# Nanobody substitutions against a Salarchaeum heavy metal transporter

The target is a heavy metal transporter from Salarchaeum, or possibly one domain of it.

Target sequence: MPTTLSVSDLTCDGCEEIVHDALADVSGVESVDISREENEAVVEGDADHDRLLRAVDYAGYEGDIQE

Starting nanobody, numbered sequentially along the chain: QVQLQESGGGLVQAGGSLRLSCAGSGRPLIEYIMAWFRQAPGKEREFVSSILPGGDRTVYRDSVKGRFTIARDNAANAVYLQMNSLKPEDTAVYYCAALDKASGSEYWGQGTQVTVSS

Co-folded model of the target and the binder:
């Protein structure tokens, strides 16, 4: 089942690539789709939620898991 | 595991410059998301800048864009934060941190104090 993260402030050019790259190498991630319009990242795979949030934090964004 | 050591902090006048260094030992820093965070007394830790692994993608907090530059030196196994046009609001303890995306492990330095006087 995909995991949807809300990610703050995805309004700039290049922000999608930064968040995508931060998440893509996390263990268990199969794919990442970024929606600037929704301020969301949709992550396929079985990656640990804490690891996803930490990666977003280190990329300079605030993330939260949508339930 | 990686050990991180910050240096380069100090007292500087507003408008001045400092360069912070984060030296890594144990593991190559290119393997991690490397980030600088800062914390002023009585405030929450805040993100300053990061550089992603595998490339030169860099991120900056809006308030430091154009003034701060993060760089990685793979030969020295170090990350730097060049801080120009410093302002009193930049006063904080600056921390270097590394995130291993595969394991989720974080590694932190001890912090270095930056004080900007008016």
């Amino acid at each position: 089942m995909p995991t949807t993260l809300s990610v703050s402030d995805l309004t700039c050019d290049g922000c999608e690539e930064i968040v995508h790259d931060a998440l893509a190498d996390v263990s268990g991630v199969e794919s990442v789709d970024i929606s600037r319009e929704e301020n969301e990242a949709v992550v396929e795979g079985d990656a640990d939620h804490d690891r996803l949030l930490r990666a977003v934090d280190y990329a300079g964004y605030e993330g939260d898991i949508q339930e | 595991q990686v050990q991180l050591q910050e240096s380069g902090g100090g007292l500087v006048q507003a408008g001045g410059s400092l360069r912070l260094s984060c030296a890594g030992s144990g593991r190559p820093l290119i393997e991690y998301i490397m980030a600088w965070f800062r914390q002023a007394p009585g405030k929450e830790r805040e993100f300053v800048s990061s550089i992603l692994p595998g490339g030169d993608r860099t991120v900056y907090r809006d308030s430091v864009k154009g003034r701060f530059t993060i760089a990685r030196d793979n030969a020295a196994n170090a990350v730097y934060l060049q801080m120009n046009s410093l302002k009193p609001e930049d006063t904080a303890v600056y921390y270097c941190a590394a995130l291993d995306k595969a394991s989720g492990s974080e590694y932190w330095g001890q912090g270095t104090q930056v004080t900007v006087s008016s």

All structures and outcomes here are computed predictions, with no experiments behind them.

## CDR3 and the target helices

Binder Leu99 in CDR3 rests against target Arg54, Ala55 and Tyr58. What does L99S do?

Prediction: The mutant falls far behind its parent, the starting design, in silico, with no reliable pose. Serine is probably too small and polar to cover the target's tyrosine ring.

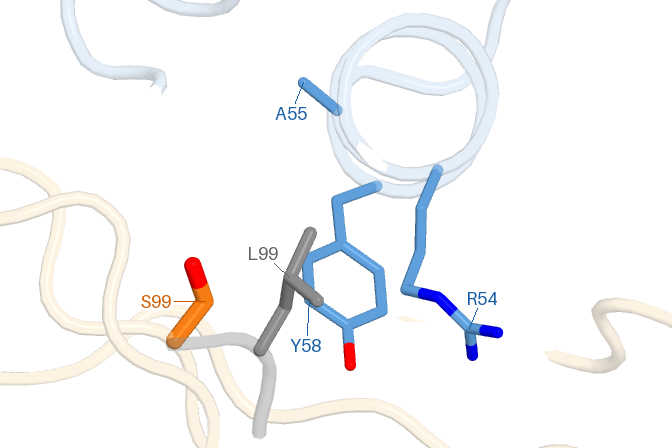
L99S near target Arg54, Ala55 and Tyr58, with the old side chain gray, the new one orange and target residues blue. Throughout, dashed lines are the polar contacts of just the one model drawn; some don't hold up in repeat predictions, and the text doesn't count them.

In CDR3, Gly104 hydrogen-bonds through its backbone to target Arg54, while Glu106 forms a salt bridge with that arginine and a hydrogen bond with target Tyr58. What follows from G104F with E106L?

Prediction: The calculation strongly disfavors the pair and finds no convincing complex. Added bulk, lost polar bonds or both could be responsible.

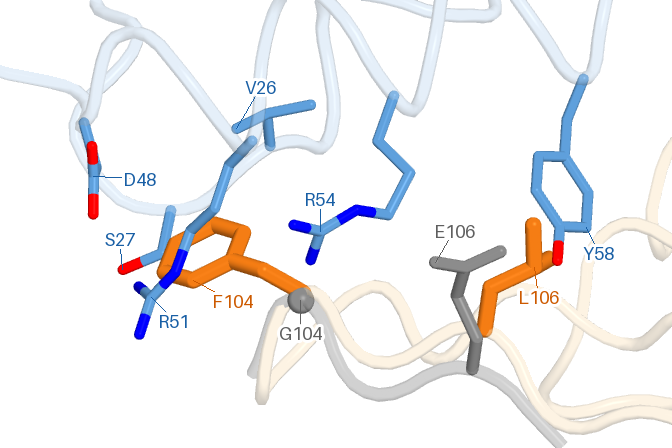
G104F and E106L overlaid on the parent's pose, near target Arg51, Arg54 and Tyr58.

Binder Lys101 in CDR3 pairs with target Asp25, touches Val26 and hydrogen-bonds to the target backbone at Asp21 and Ala22. How does K101L fare?

Prediction: Predicted affinity is higher, and this mutant becomes the parent. Leucine gives up the polar bonds and lies against target Ala22, Asp25, Val26 and Ala55. Covering this mostly nonpolar patch may be worth more than a salt bridge that competes with water.

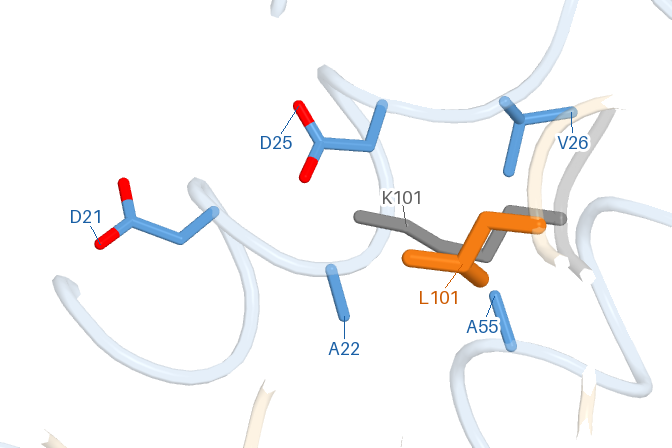
K101L among target Asp21, Ala22, Asp25, Val26 and Ala55.

The backbone of CDR3 Ser103 hydrogen-bonds to target Arg51. What is the effect of S103T?

Prediction: It is predicted to be tolerated, without gain, so serine stays. The bond persists, as expected for a backbone contact, and binder Leu101 adds a backbone bond to target Ser27.

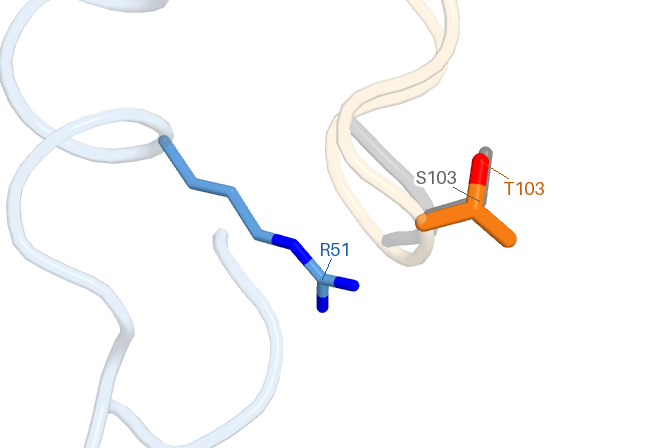
S103T beside target Arg51.

## CDR1

Binder Tyr32 has no stable contact with the target. How does Y32F compare?

Prediction: It comes out about level in the prediction and is not kept. Phenylalanine makes no lasting contact either, so the hydroxyl seems to matter little.

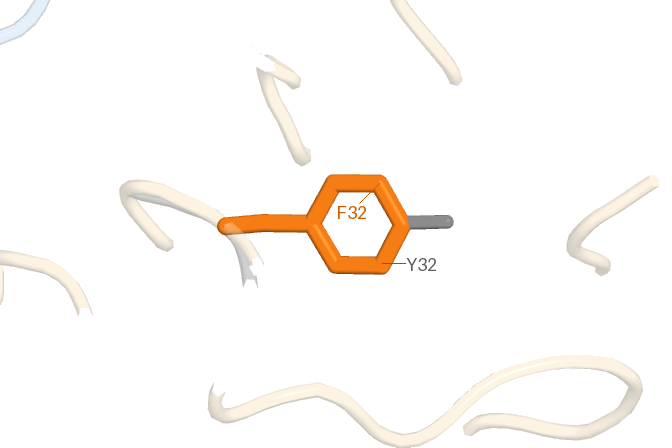
Y32F, with no target residue near enough to draw.

## CDR3 from Leu101 to Glu106

Binder Leu101 touches target Ala22, Asp25, Val26 and Ala55, and binder Ser103 bonds to target Arg51. What happens with L101I and S103Q?

Prediction: The mutant underperforms in silico. Gln103 keeps the bond and binder Ala102 gains one to target Ser27, but Ile101 loses target Ala22 and Ala55. Branching nearer the backbone may fit this patch less well, though neither substitution is tested alone.

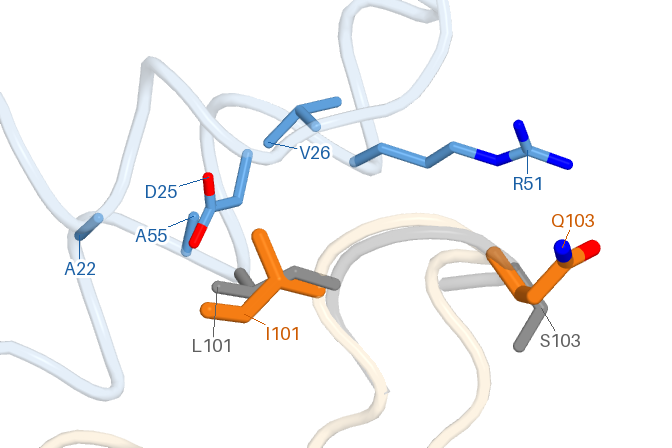
L101I and S103Q near target Ala22, Asp25, Val26, Arg51 and Ala55.

Binder Leu101 covers that same patch, while Glu106 lies against target Arg54 and hydrogen-bonds to target Tyr58. What about L101N with E106M?

Prediction: The pair is predicted to be severely damaging, leaving no dependable pose. Asparagine may be too polar for the patch, and methionine cannot replace glutamate's hydrogen bonding. Either could account for the result.

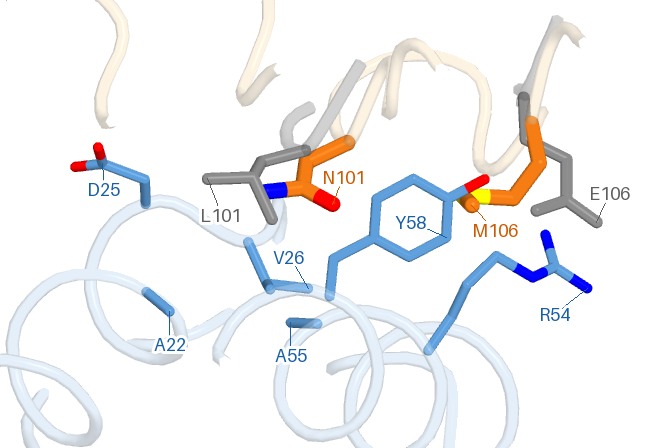
L101N and E106M overlaid on the parent's pose, near target Ala22, Asp25, Arg54 and Tyr58.

Suppose only binder Glu106, the partner of target Arg54 and Tyr58, changes. What does E106P do?

Prediction: Predicted affinity is far lower, and no trustworthy complex emerges. Proline removes the carboxylate and constrains the backbone, so both lost bonds and a distorted loop are plausible causes.

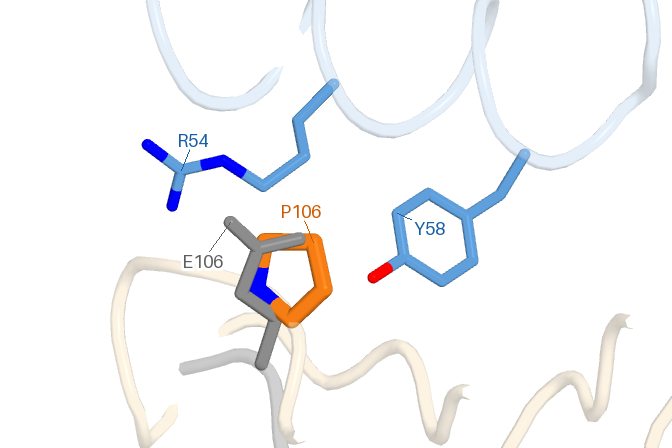
E106P overlaid on the parent's pose, beside target Arg54 and Tyr58.

Binder Leu101 spans target Ala22 and Ala55, and Ser103 bonds to target Arg51. How do L101K and S103Y perform together?

Prediction: The calculation disfavors them. Lysine regains its salt bridge to target Asp25 but misses Val26 and Ala55, while binder Tyr103 keeps the backbone bond. This agrees with the earlier preference for leucine, although tyrosine may contribute.

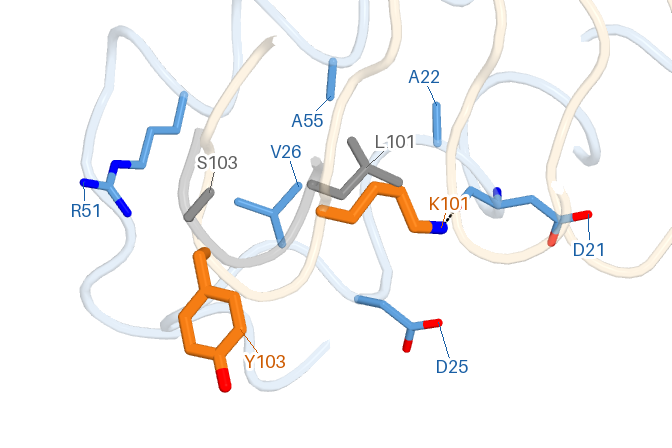
L101K and S103Y near target Asp21, Ala22, Asp25 and Arg51.

## CDR2 and CDR3 across the target face

Binder Arg57 in CDR2 forms salt bridges with target Glu17 and Asp21. What comes of R57K?

Prediction: The mutant outperforms the parent in silico and replaces it. Lysine keeps both bridges and also touches target Ile18, while binder Ala102 gains a backbone bond to target Ser27. The slimmer cation may settle more easily against this acidic helix.

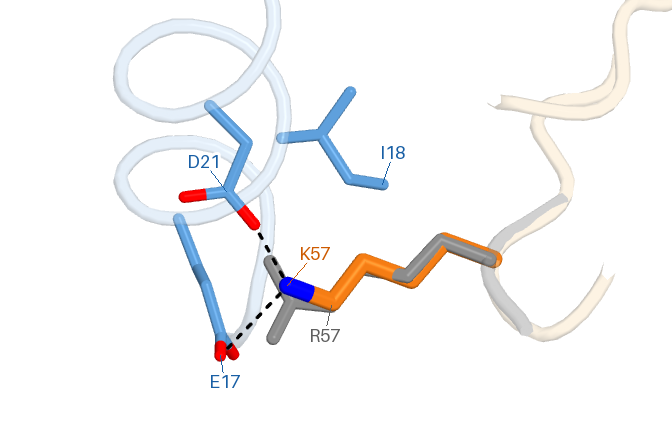
R57K beside target Glu17, Ile18 and Asp21.

In this parent, CDR2 Leu52 touches target Ile18, and CDR3 Leu101 meets target Ala22, Asp25 and Ala55. What do L52G and L101M bring?

Prediction: They come out far behind in the prediction, with no credible pose. Glycine probably leaves a gap over target Ile18, but methionine's share cannot be separated.

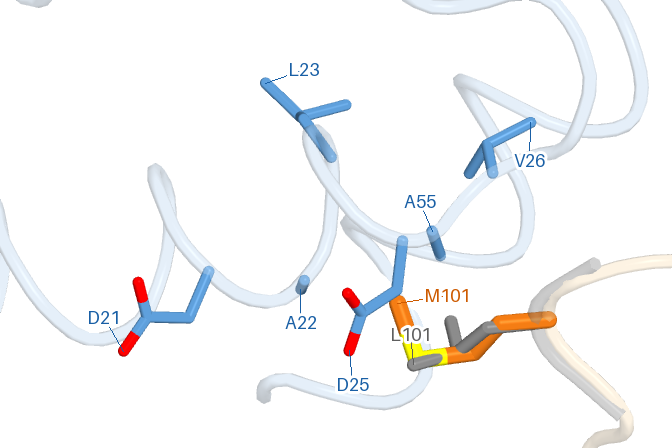
L101M near target Ala22, Asp25, Val26 and Ala55.

Starting from those same leucine contacts, how does L52F with L101T compare?

Prediction: Predicted affinity is about unchanged, and the parent stays. Phe52 spreads over target Ile18, Asp21, Ala22 and Ala59, whereas Thr101 retains only target Asp25. A gain at one site may offset a loss at the other.

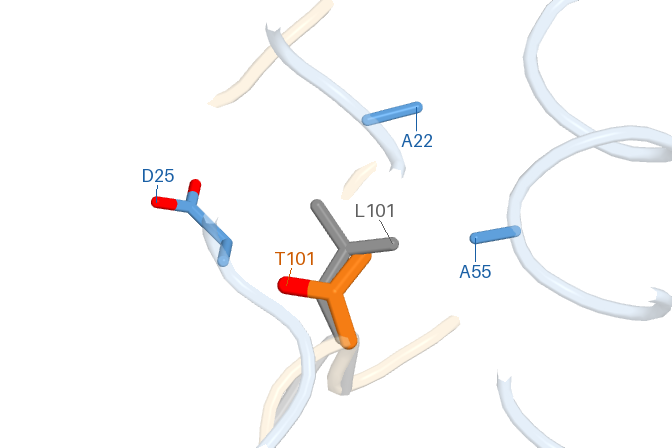
L101T near target Ala22, Asp25 and Ala55.

Binder Ala98 in CDR3 only grazes target Tyr58. What does A98Y change?

Prediction: It is predicted to be damaging. The new ring hardly reaches the target either. Binder Trp108 gains a bond to target Tyr58 and Leu101 reaches target Val26, but the backbone bonds from binder Ala102 and Gly104 to target Ser27 and Arg54 vanish. The added bulk probably shifts CDR3.

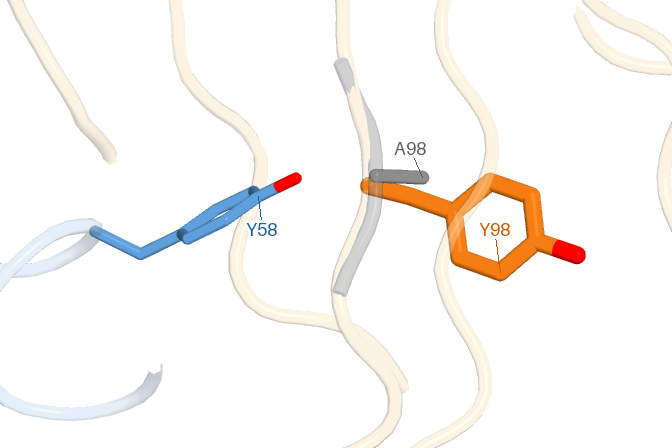
A98Y beside target Tyr58.

Binder Gly54 in CDR2 has no persistent target contact, and CDR3 Ala102 bonds backbone to backbone with target Ser27. What is the result of G54R with A102P?

Prediction: The calculation favors this mutant, which becomes the parent. The binder's new Arg54 forms a salt bridge with target Asp25, and Pro102 extends the backbone hydrogen bonding to target Ser27. Charge pairing, a stiffer loop or both may explain the gain.

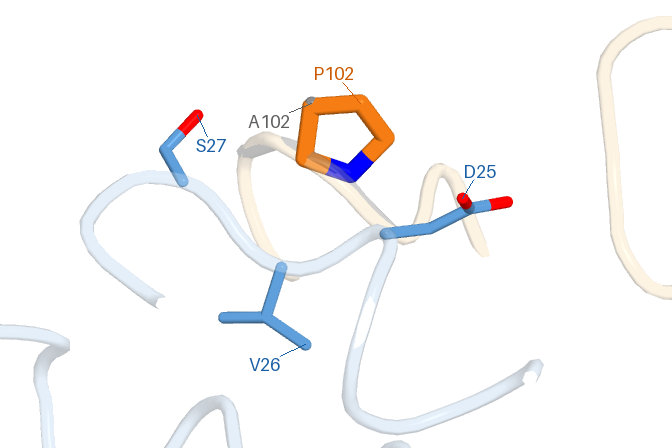
A102P beside target Asp25, Val26 and Ser27.

Binder Leu52 still touches target Ile18, and Ser103 still bonds to target Arg51. How does L52F with S103I fare?

Prediction: Predicted affinity is lower. Phe52 adds target Ala22 and Ala59, and Ile103 keeps its bond. However, binder Val59 loses target Ala59, and binder Asp62 approaches target Asp9. Displaced packing and charge repulsion may outweigh the new contacts, with either substitution responsible.

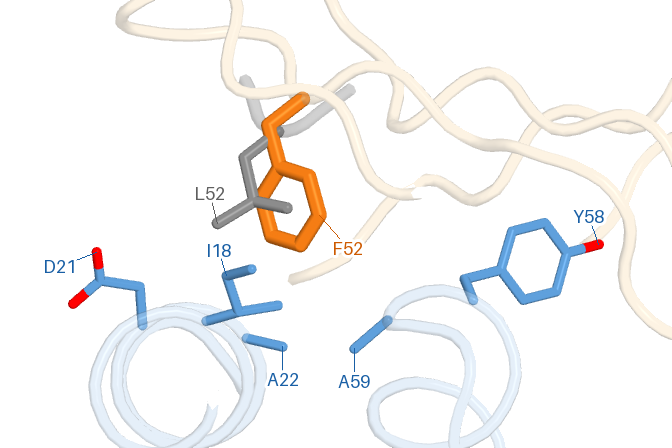
L52F among target Ile18, Asp21, Ala22, Tyr58 and Ala59.

With binder Leu52 against target Ile18 and Pro102 bonded to target Ser27, what do L52I and P102A do?

Prediction: The mutant underperforms by a wide margin in silico. Ile52 trades target Ile18 for Ala59, Ala102 bonds to target Arg51 instead of Ser27, and nearby packing rearranges. Both loops may have shifted, though the two effects cannot be separated.

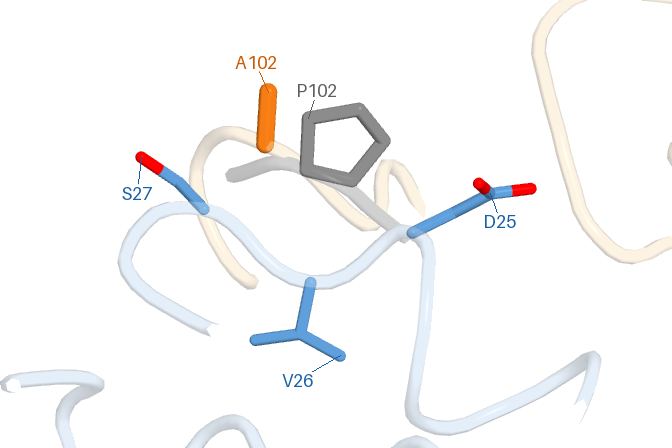
P102A beside target Asp25, Val26 and Ser27.

## The whole interface

The best design carries G54R, R57K, K101L and A102P, and comes out far ahead of the start in the prediction.

Final sequence: QVQLQESGGGLVQAGGSLRLSCAGSGRPLIEYIMAWFRQAPGKEREFVSSILPRGDKTVYRDSVKGRFTIARDNAANAVYLQMNSLKPEDTAVYYCAALDLPSGSEYWGQGTQVTVSS

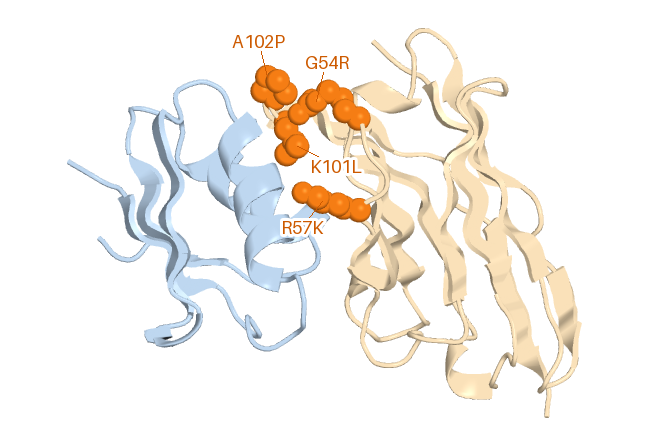
The final complex, with the target pale blue, the binder pale orange and side chains that differ from the start as orange spheres.

The predictions favor a binder that surrounds target Tyr58. Binder Ile33, Ala35, Phe37, Ala97 and Leu99 supply nonpolar packing, Ser50 bonds to the tyrosine's backbone, and Glu106 engages both it and target Arg54. Of these, only Leu99 and Glu106 are varied, and every mutant altering either is strongly disfavored.

Along the target's acidic helix, the favored design pairs cations with aliphatic side chains. Binder Lys57 meets target Glu17 and Asp21, and binder Arg54 meets target Asp25. Leucines at binder positions 52 and 101 cover target Ile18 and the Ala22–Ala55 patch, respectively. CDR3 Pro102, Ser103 and Gly104 present their backbones to target Ser27, Arg51 and Arg54, with threonine tolerated at 103.

In the binder, the calculations argue against a small polar residue at 99, a bulky ring at 98 and proline at 106. Less certainly, because the evidence comes from paired substitutions, they also discourage bulk at 104 and glycine or isoleucine at 52.